The target was a thioredoxin family protein from Croceimicrobium.

Target sequence: METLEFWYFYQDDCGICHALWPKVEQLLQNKFPHIKVQRLDARQHRELAGQHRMLAVPGLLFFVEGREHFRANGLVTMSELEAKLSPAYEAYFGDLNN

Starting minibinder sequence: SRKERIVEEFKERLRKFLKRLKKKYKKEGLEDDPLAKHILFNIRFALEEVPDMFKFLPEDGAEEEARKFEKMLDEIEAQ

Nothing here was measured: the structures came from a prediction model, and each effect reflects how that model rated the interface.

The first trial, Glu49→Gln in the binder's second helix, was predicted to strengthen binding greatly. The starting design had no reliable placement on the target, whereas Gln49 now lay lightly against the target's Ala42, Arg46, Ala49, Gly50, Met54 and Leu55. Such faint contacts hardly explained the gain, although a neutral amide may be easier than a carboxylate to shelter beside this largely uncharged patch. This design became the baseline.

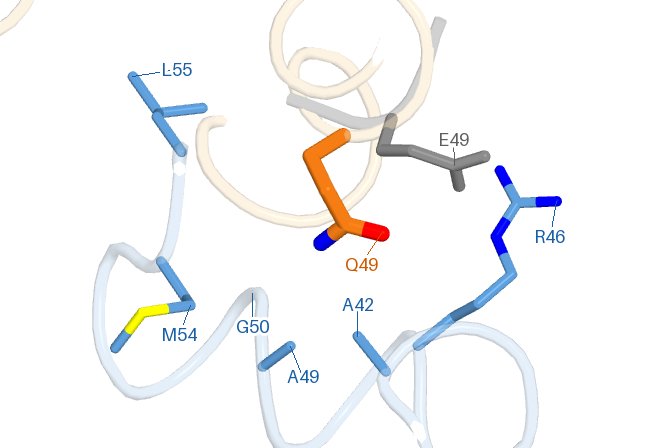
Glu49→Gln near target Arg46, Met54 and Leu55, with the old binder laid onto the new pose, the old side chain gray, the new one orange and target residues blue. Throughout, dashed lines are the polar contacts of just the one model drawn; the text goes by what most predictions agree on, which may be fewer bonds.

Ala46→Thr, in the same helix, scored far below the baseline. Alanine had rested against the target's Leu55; threonine kept that contact and added a hydrogen bond to the leucine's backbone, while the backbone of binder Glu48 lost one to target Arg46. The new bond may have been poor compensation for fitting a larger, branched side chain into a close approach. Alanine stayed.

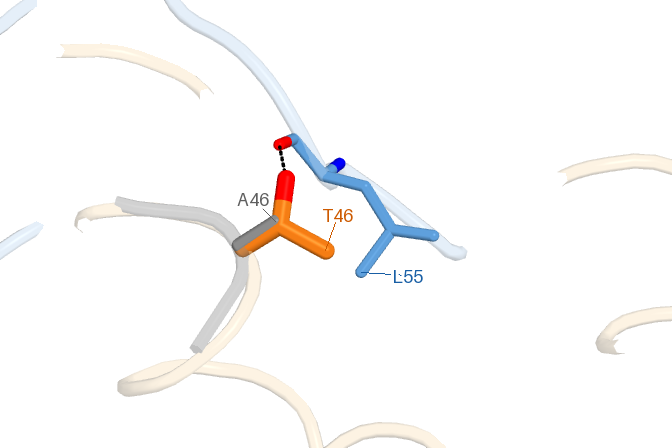
Ala46→Thr beside target Leu55.

With Asp52→Tyr, also in the second helix, the design was more likely to bind, by the model. Aspartate had packed against the target's Arg46 and formed a salt bridge with it. Tyrosine gave up that charge pair but lay across both Arg46 and Glu47, and the backbone hydrogen bond from binder Glu48 to Arg46 disappeared. A broad ring covering the hydrocarbon portions of two long side chains was apparently worth more than the polar interactions lost. Tyr52 joined Gln49 in the baseline.

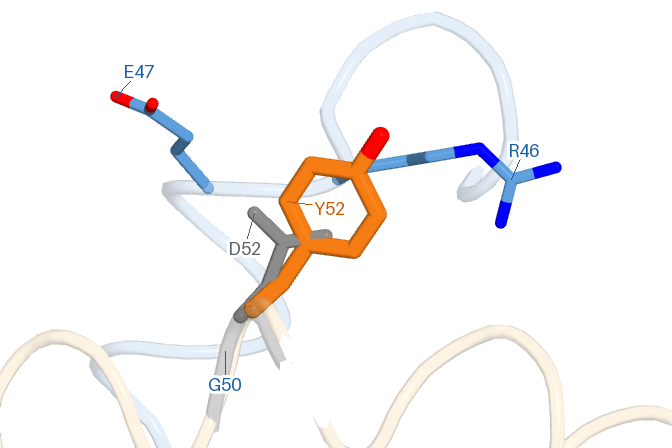
Asp52→Tyr with target Arg46, Glu47 and Gly50.

His38→Trp, earlier along that helix, left predicted binding about the same. Histidine had touched the target's Ile16 and hydrogen-bonded to the backbone of its Val57. Tryptophan, which also carries a ring NH, preserved both interactions and reached target Pro58, Gly74 and Leu75 as well. The wider coverage brought no evident benefit, and histidine was retained.

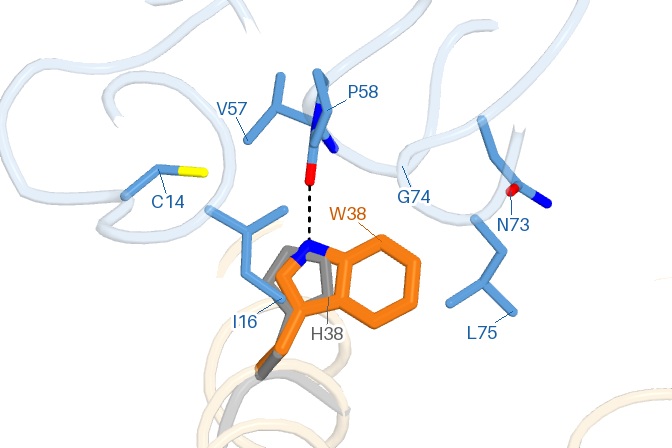
His38→Trp among target Ile16, Val57, Pro58, Gly74 and Leu75.

The replacement Met53→Tyr scored level with the baseline and was not adopted. Methionine, in the second helix, had packed against the target's Gly50, Arg53 and Leu55. The ring kept the latter two contacts, while binder Glu65 lost its salt bridge to Arg53. Either side chain seemed able to supply the nonpolar surface needed here.

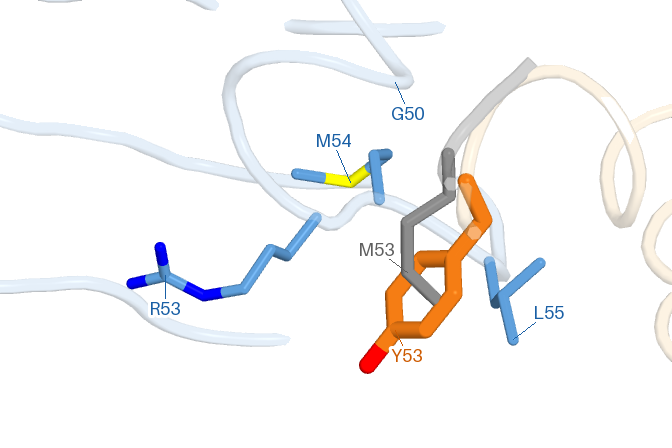
Met53→Tyr beside target Gly50, Arg53 and Leu55.

Phe41→Val underperformed in silico. From the second helix, phenylalanine had spanned the target's Gln11, Asp13, Cys14 and Val57, but valine reached only Asp13 and Cys14. Although both residues are hydrophobic, the shorter one probably could not bridge these separate stretches of target loop. Phe41 remained.

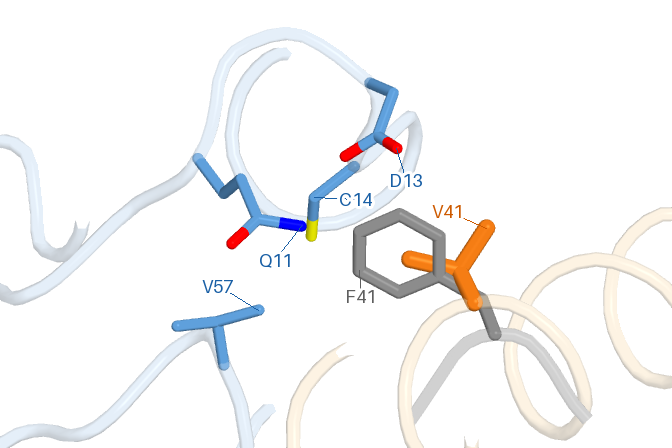
Phe41→Val with target Gln11, Asp13, Cys14 and Val57.

Leu35→Thr made no appreciable difference to predicted binding. Neither side chain at this second-helix position kept a consistent contact with the target, so a smaller, more polar residue had little to disturb. The baseline kept leucine.

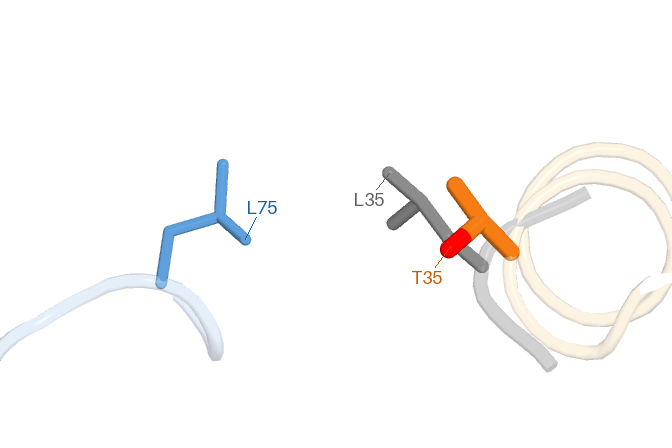
Leu35→Thr with target Leu75.

In the third helix, Phe69→Met performed on a par with the baseline in silico. Methionine took over the ring's packing against the target's Leu55, and binder Met72 also came into contact with that leucine. Nonpolar contact thus seemed sufficient, without any need for aromaticity, but the replacement was not carried forward.

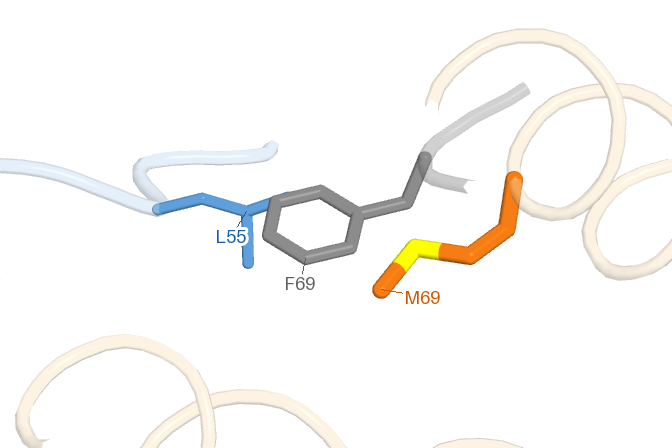
Phe69→Met beside target Leu55, with the old binder laid onto the new pose.

After Glu48→Asn, in the second helix, the design was about as likely to bind, by the model. Glutamate had formed a salt bridge with the target's Arg46, which the shorter, neutral asparagine only grazed. That charge pair appeared dispensable, as salt bridges often are when water competes for both partners. Glu48 was left in place.

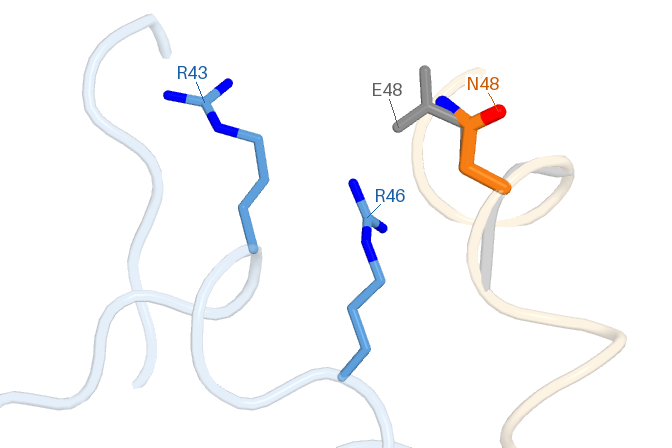
Glu48→Asn with target Arg43 and Arg46.

At the same position, Glu48→Pro was predicted to weaken binding. Proline exchanged the salt bridge for simple packing on target Arg46. Binder Gln49 gained packing and a hydrogen bond with that arginine, while binder Glu65 lost its salt bridge to target Arg53. Since asparagine had been tolerated, the missing charge was an unlikely cause. More plausibly, proline, which lacks a backbone NH, strained the helix carrying most of the interface. It was discarded.

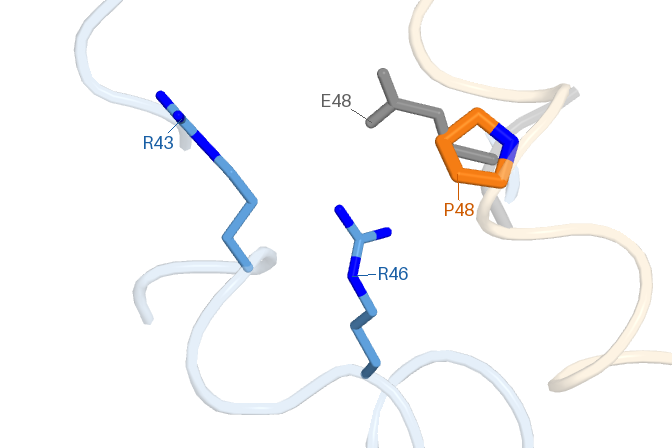
Glu48→Pro with target Arg43 and Arg46.

Tyr52→Gly fell far below the baseline in silico and was set aside. The ring's packing on the target's Arg46 and Glu47 vanished, leaving only a glancing contact with target Gly50. Binder Gln49 also traded its hydrogen bond to the Arg46 backbone for another to the same residue. The result suggested that the ring's surface mattered considerably, though glycine's flexibility may also have loosened the helix.

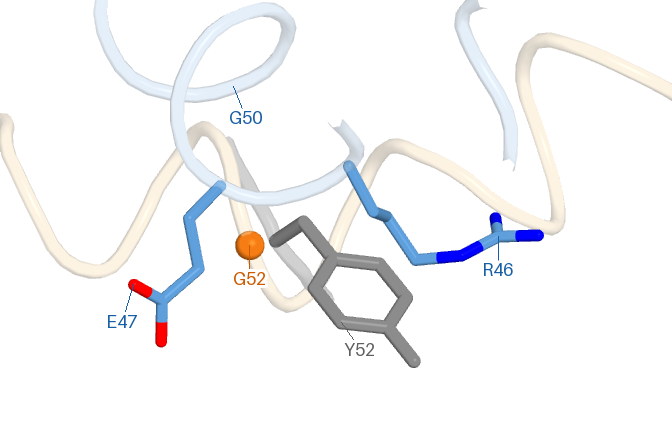
Tyr52→Gly with target Arg46, Glu47 and Gly50.

The charge reversal Glu65→Arg, in the third helix, made the design less likely to bind, by the model. Glutamate had packed against the target's Arg53 and paired with its charge; arginine still packed there but brought two positive groups together. Binder Met53 lost contact with Arg53 and binder Phe56 with target Glu47, although Gln49 gained a hydrogen bond to target Arg46. Repulsion was the likeliest cause, and glutamate was kept.

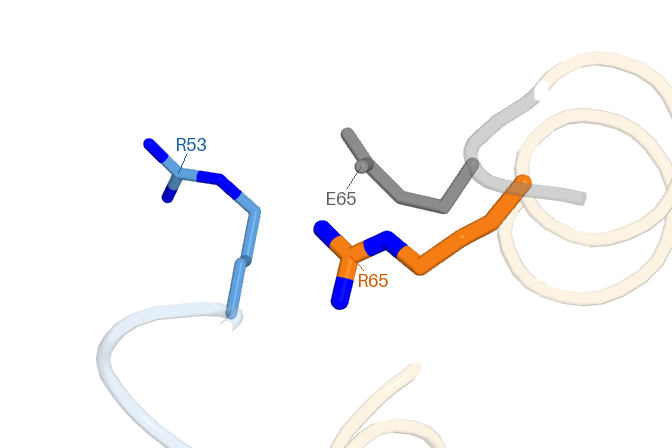
Glu65→Arg beside target Arg53.

Gln49→Gly scored below the baseline. In that baseline, glutamine hydrogen-bonded to the backbone of target Arg46 and packed against target Leu55, whereas glycine scarcely reached either. Binder Phe41 also lost contact with target Gln11, and binder Phe45 with target Ala56. Together with the first trial, this suggested a site suited to a side chain that is long, neutral and able to donate a hydrogen bond. Gln49 stayed.

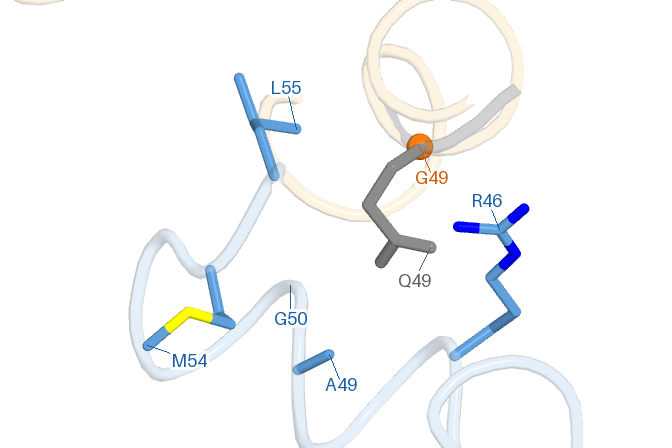
Gln49→Gly among target Arg46, Ala49, Gly50, Met54 and Leu55.

Leu35→Ile was predicted to leave binding essentially unchanged. Leucine had made no lasting target contact, and its isomer merely brushed the target's Ile16. As with threonine, the position appeared too peripheral to matter, and the baseline stood.

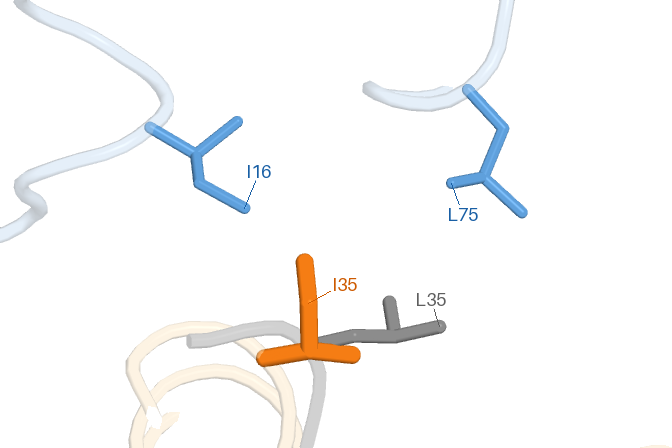
Leu35→Ile with target Ile16 and Leu75.

Phe56→Gln, near the end of the second helix, roughly matched the baseline in silico. Phenylalanine had rested on the target's Glu47 and Gln51. Glutamine kept only the Gln51 contact, while binder Gln49 gained a hydrogen bond to target Arg46. This polar edge of the site did not seem to require a ring, though Phe56 was retained.

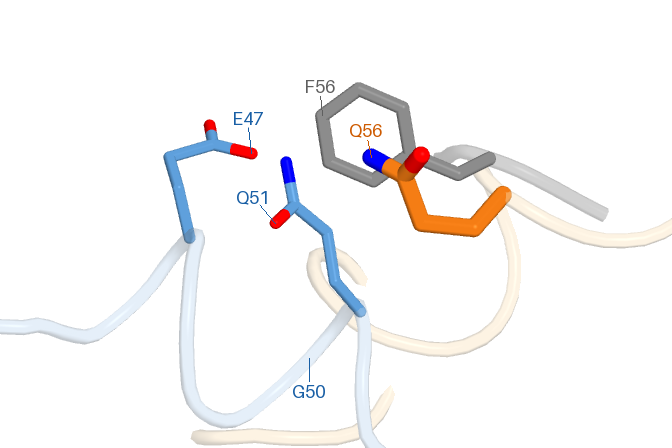
Phe56→Gln with target Glu47, Gly50 and Gln51.

Tyr52→Trp outperformed the baseline in silico. Tryptophan packed on the same target residues as tyrosine, Arg46 and Glu47, and binder Leu57, in the loop after the second helix, gained contact with target Arg53. The larger ring may have covered the two side chains more fully, a reading consistent with aspartate and glycine both falling short of tyrosine. Trp52 entered the baseline.

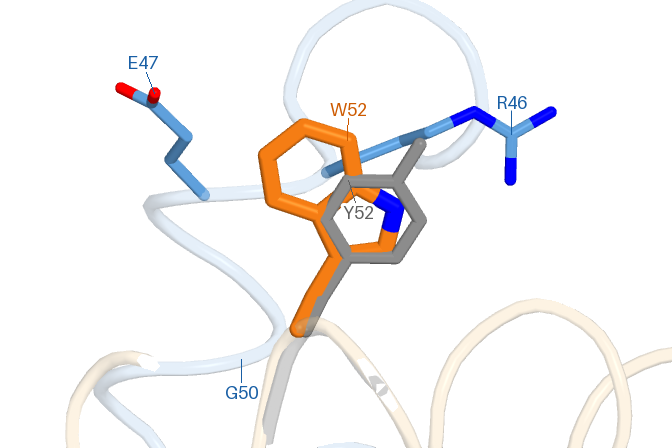
Tyr52→Trp with target Arg46, Glu47 and Gly50.

Met53→Leu scored about even with this new baseline and was not taken up. Leucine reproduced methionine's packing on the target's Arg53 and Leu55, although binder Trp52 lost its contact with target Glu47. As the tyrosine trial had suggested, the position accepted sizeable, largely nonpolar side chains of differing shape.

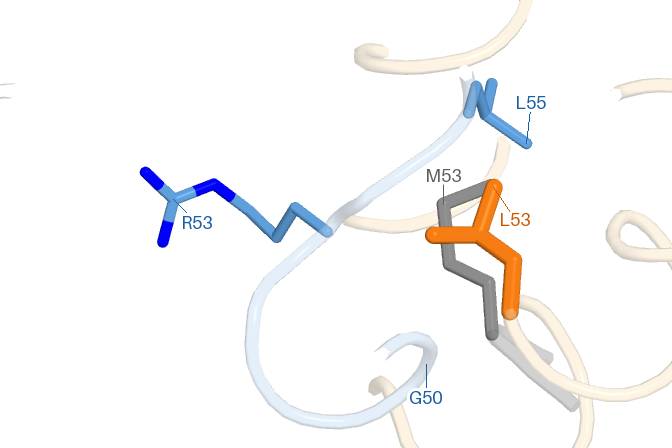
Met53→Leu beside target Gly50, Arg53 and Leu55.

Ala46→Tyr was predicted to weaken binding sharply, so alanine was kept. Like alanine, tyrosine packed on the target's Leu55. Binder Phe45 gained contact with target Met54, while binder Glu65 lost its packing on target Arg53. These shifts alone did not account for so large a drop, but the similar result with threonine suggested that only a small side chain let the helix sit properly against Leu55.

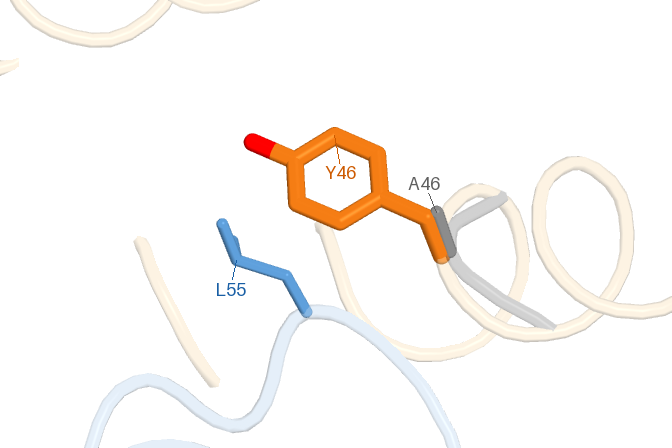
Ala46→Tyr beside target Leu55.

The best design overall carried Glu49→Gln/Asp52→Trp. It scored far above the starting design and had a confidently predicted interface.

Final sequence: SRKERIVEEFKERLRKFLKRLKKKYKKEGLEDDPLAKHILFNIRFALEQVPWMFKFLPEDGAEEEARKFEKMLDEIEAQ

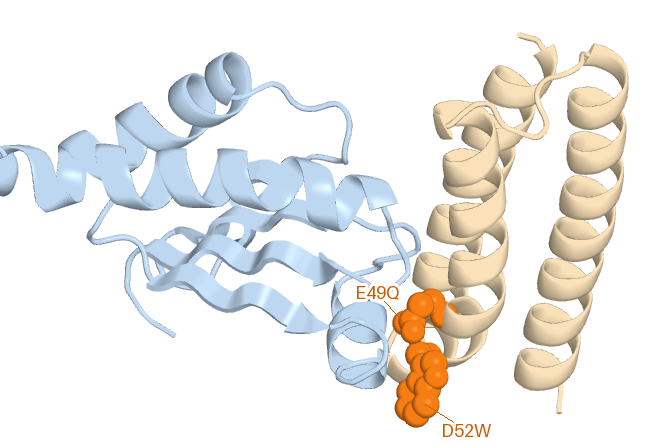
The whole final complex, with the target pale blue, the binder pale orange and the side chains that differ from the start as orange spheres.

For this target, the predictions favored an intact helix laid along the loop from target Arg53 to Pro58 and the helical stretch just before it. Three binder positions near the middle of the contact mattered most: a small alanine at 46 against target Leu55, a neutral glutamine at 49 bonding to the backbone of target Arg46, and a large aromatic at 52, preferably tryptophan, covering target Arg46 and Glu47. Position 41 favored phenylalanine, with the reach to span target Gln11, Asp13, Cys14 and Val57, and position 65 favored glutamate opposite target Arg53.

Binder His38 and Asn42 both hydrogen-bonded to the backbone of target Val57, and binder Phe45 packed broadly on target Gln11, Ala42, Leu55, Ala56 and Val57. Tryptophan could stand in at 38, but positions 42 and 45 were never varied, so their importance rested on the modelled contacts alone. Binder positions 53 and 69 accepted different hydrophobic side chains against target Leu55, while 35, 48 and 56 tolerated neutral polar ones.

The predictions argued against added bulk at binder position 46, a negative charge at 49, a short side chain at 41, a positive charge at 65, proline at 48, and glycine at 49 or 52. Extra contacts did not in themselves improve predicted binding; the model favored side chains whose size and charge suited the particular patch of target they faced.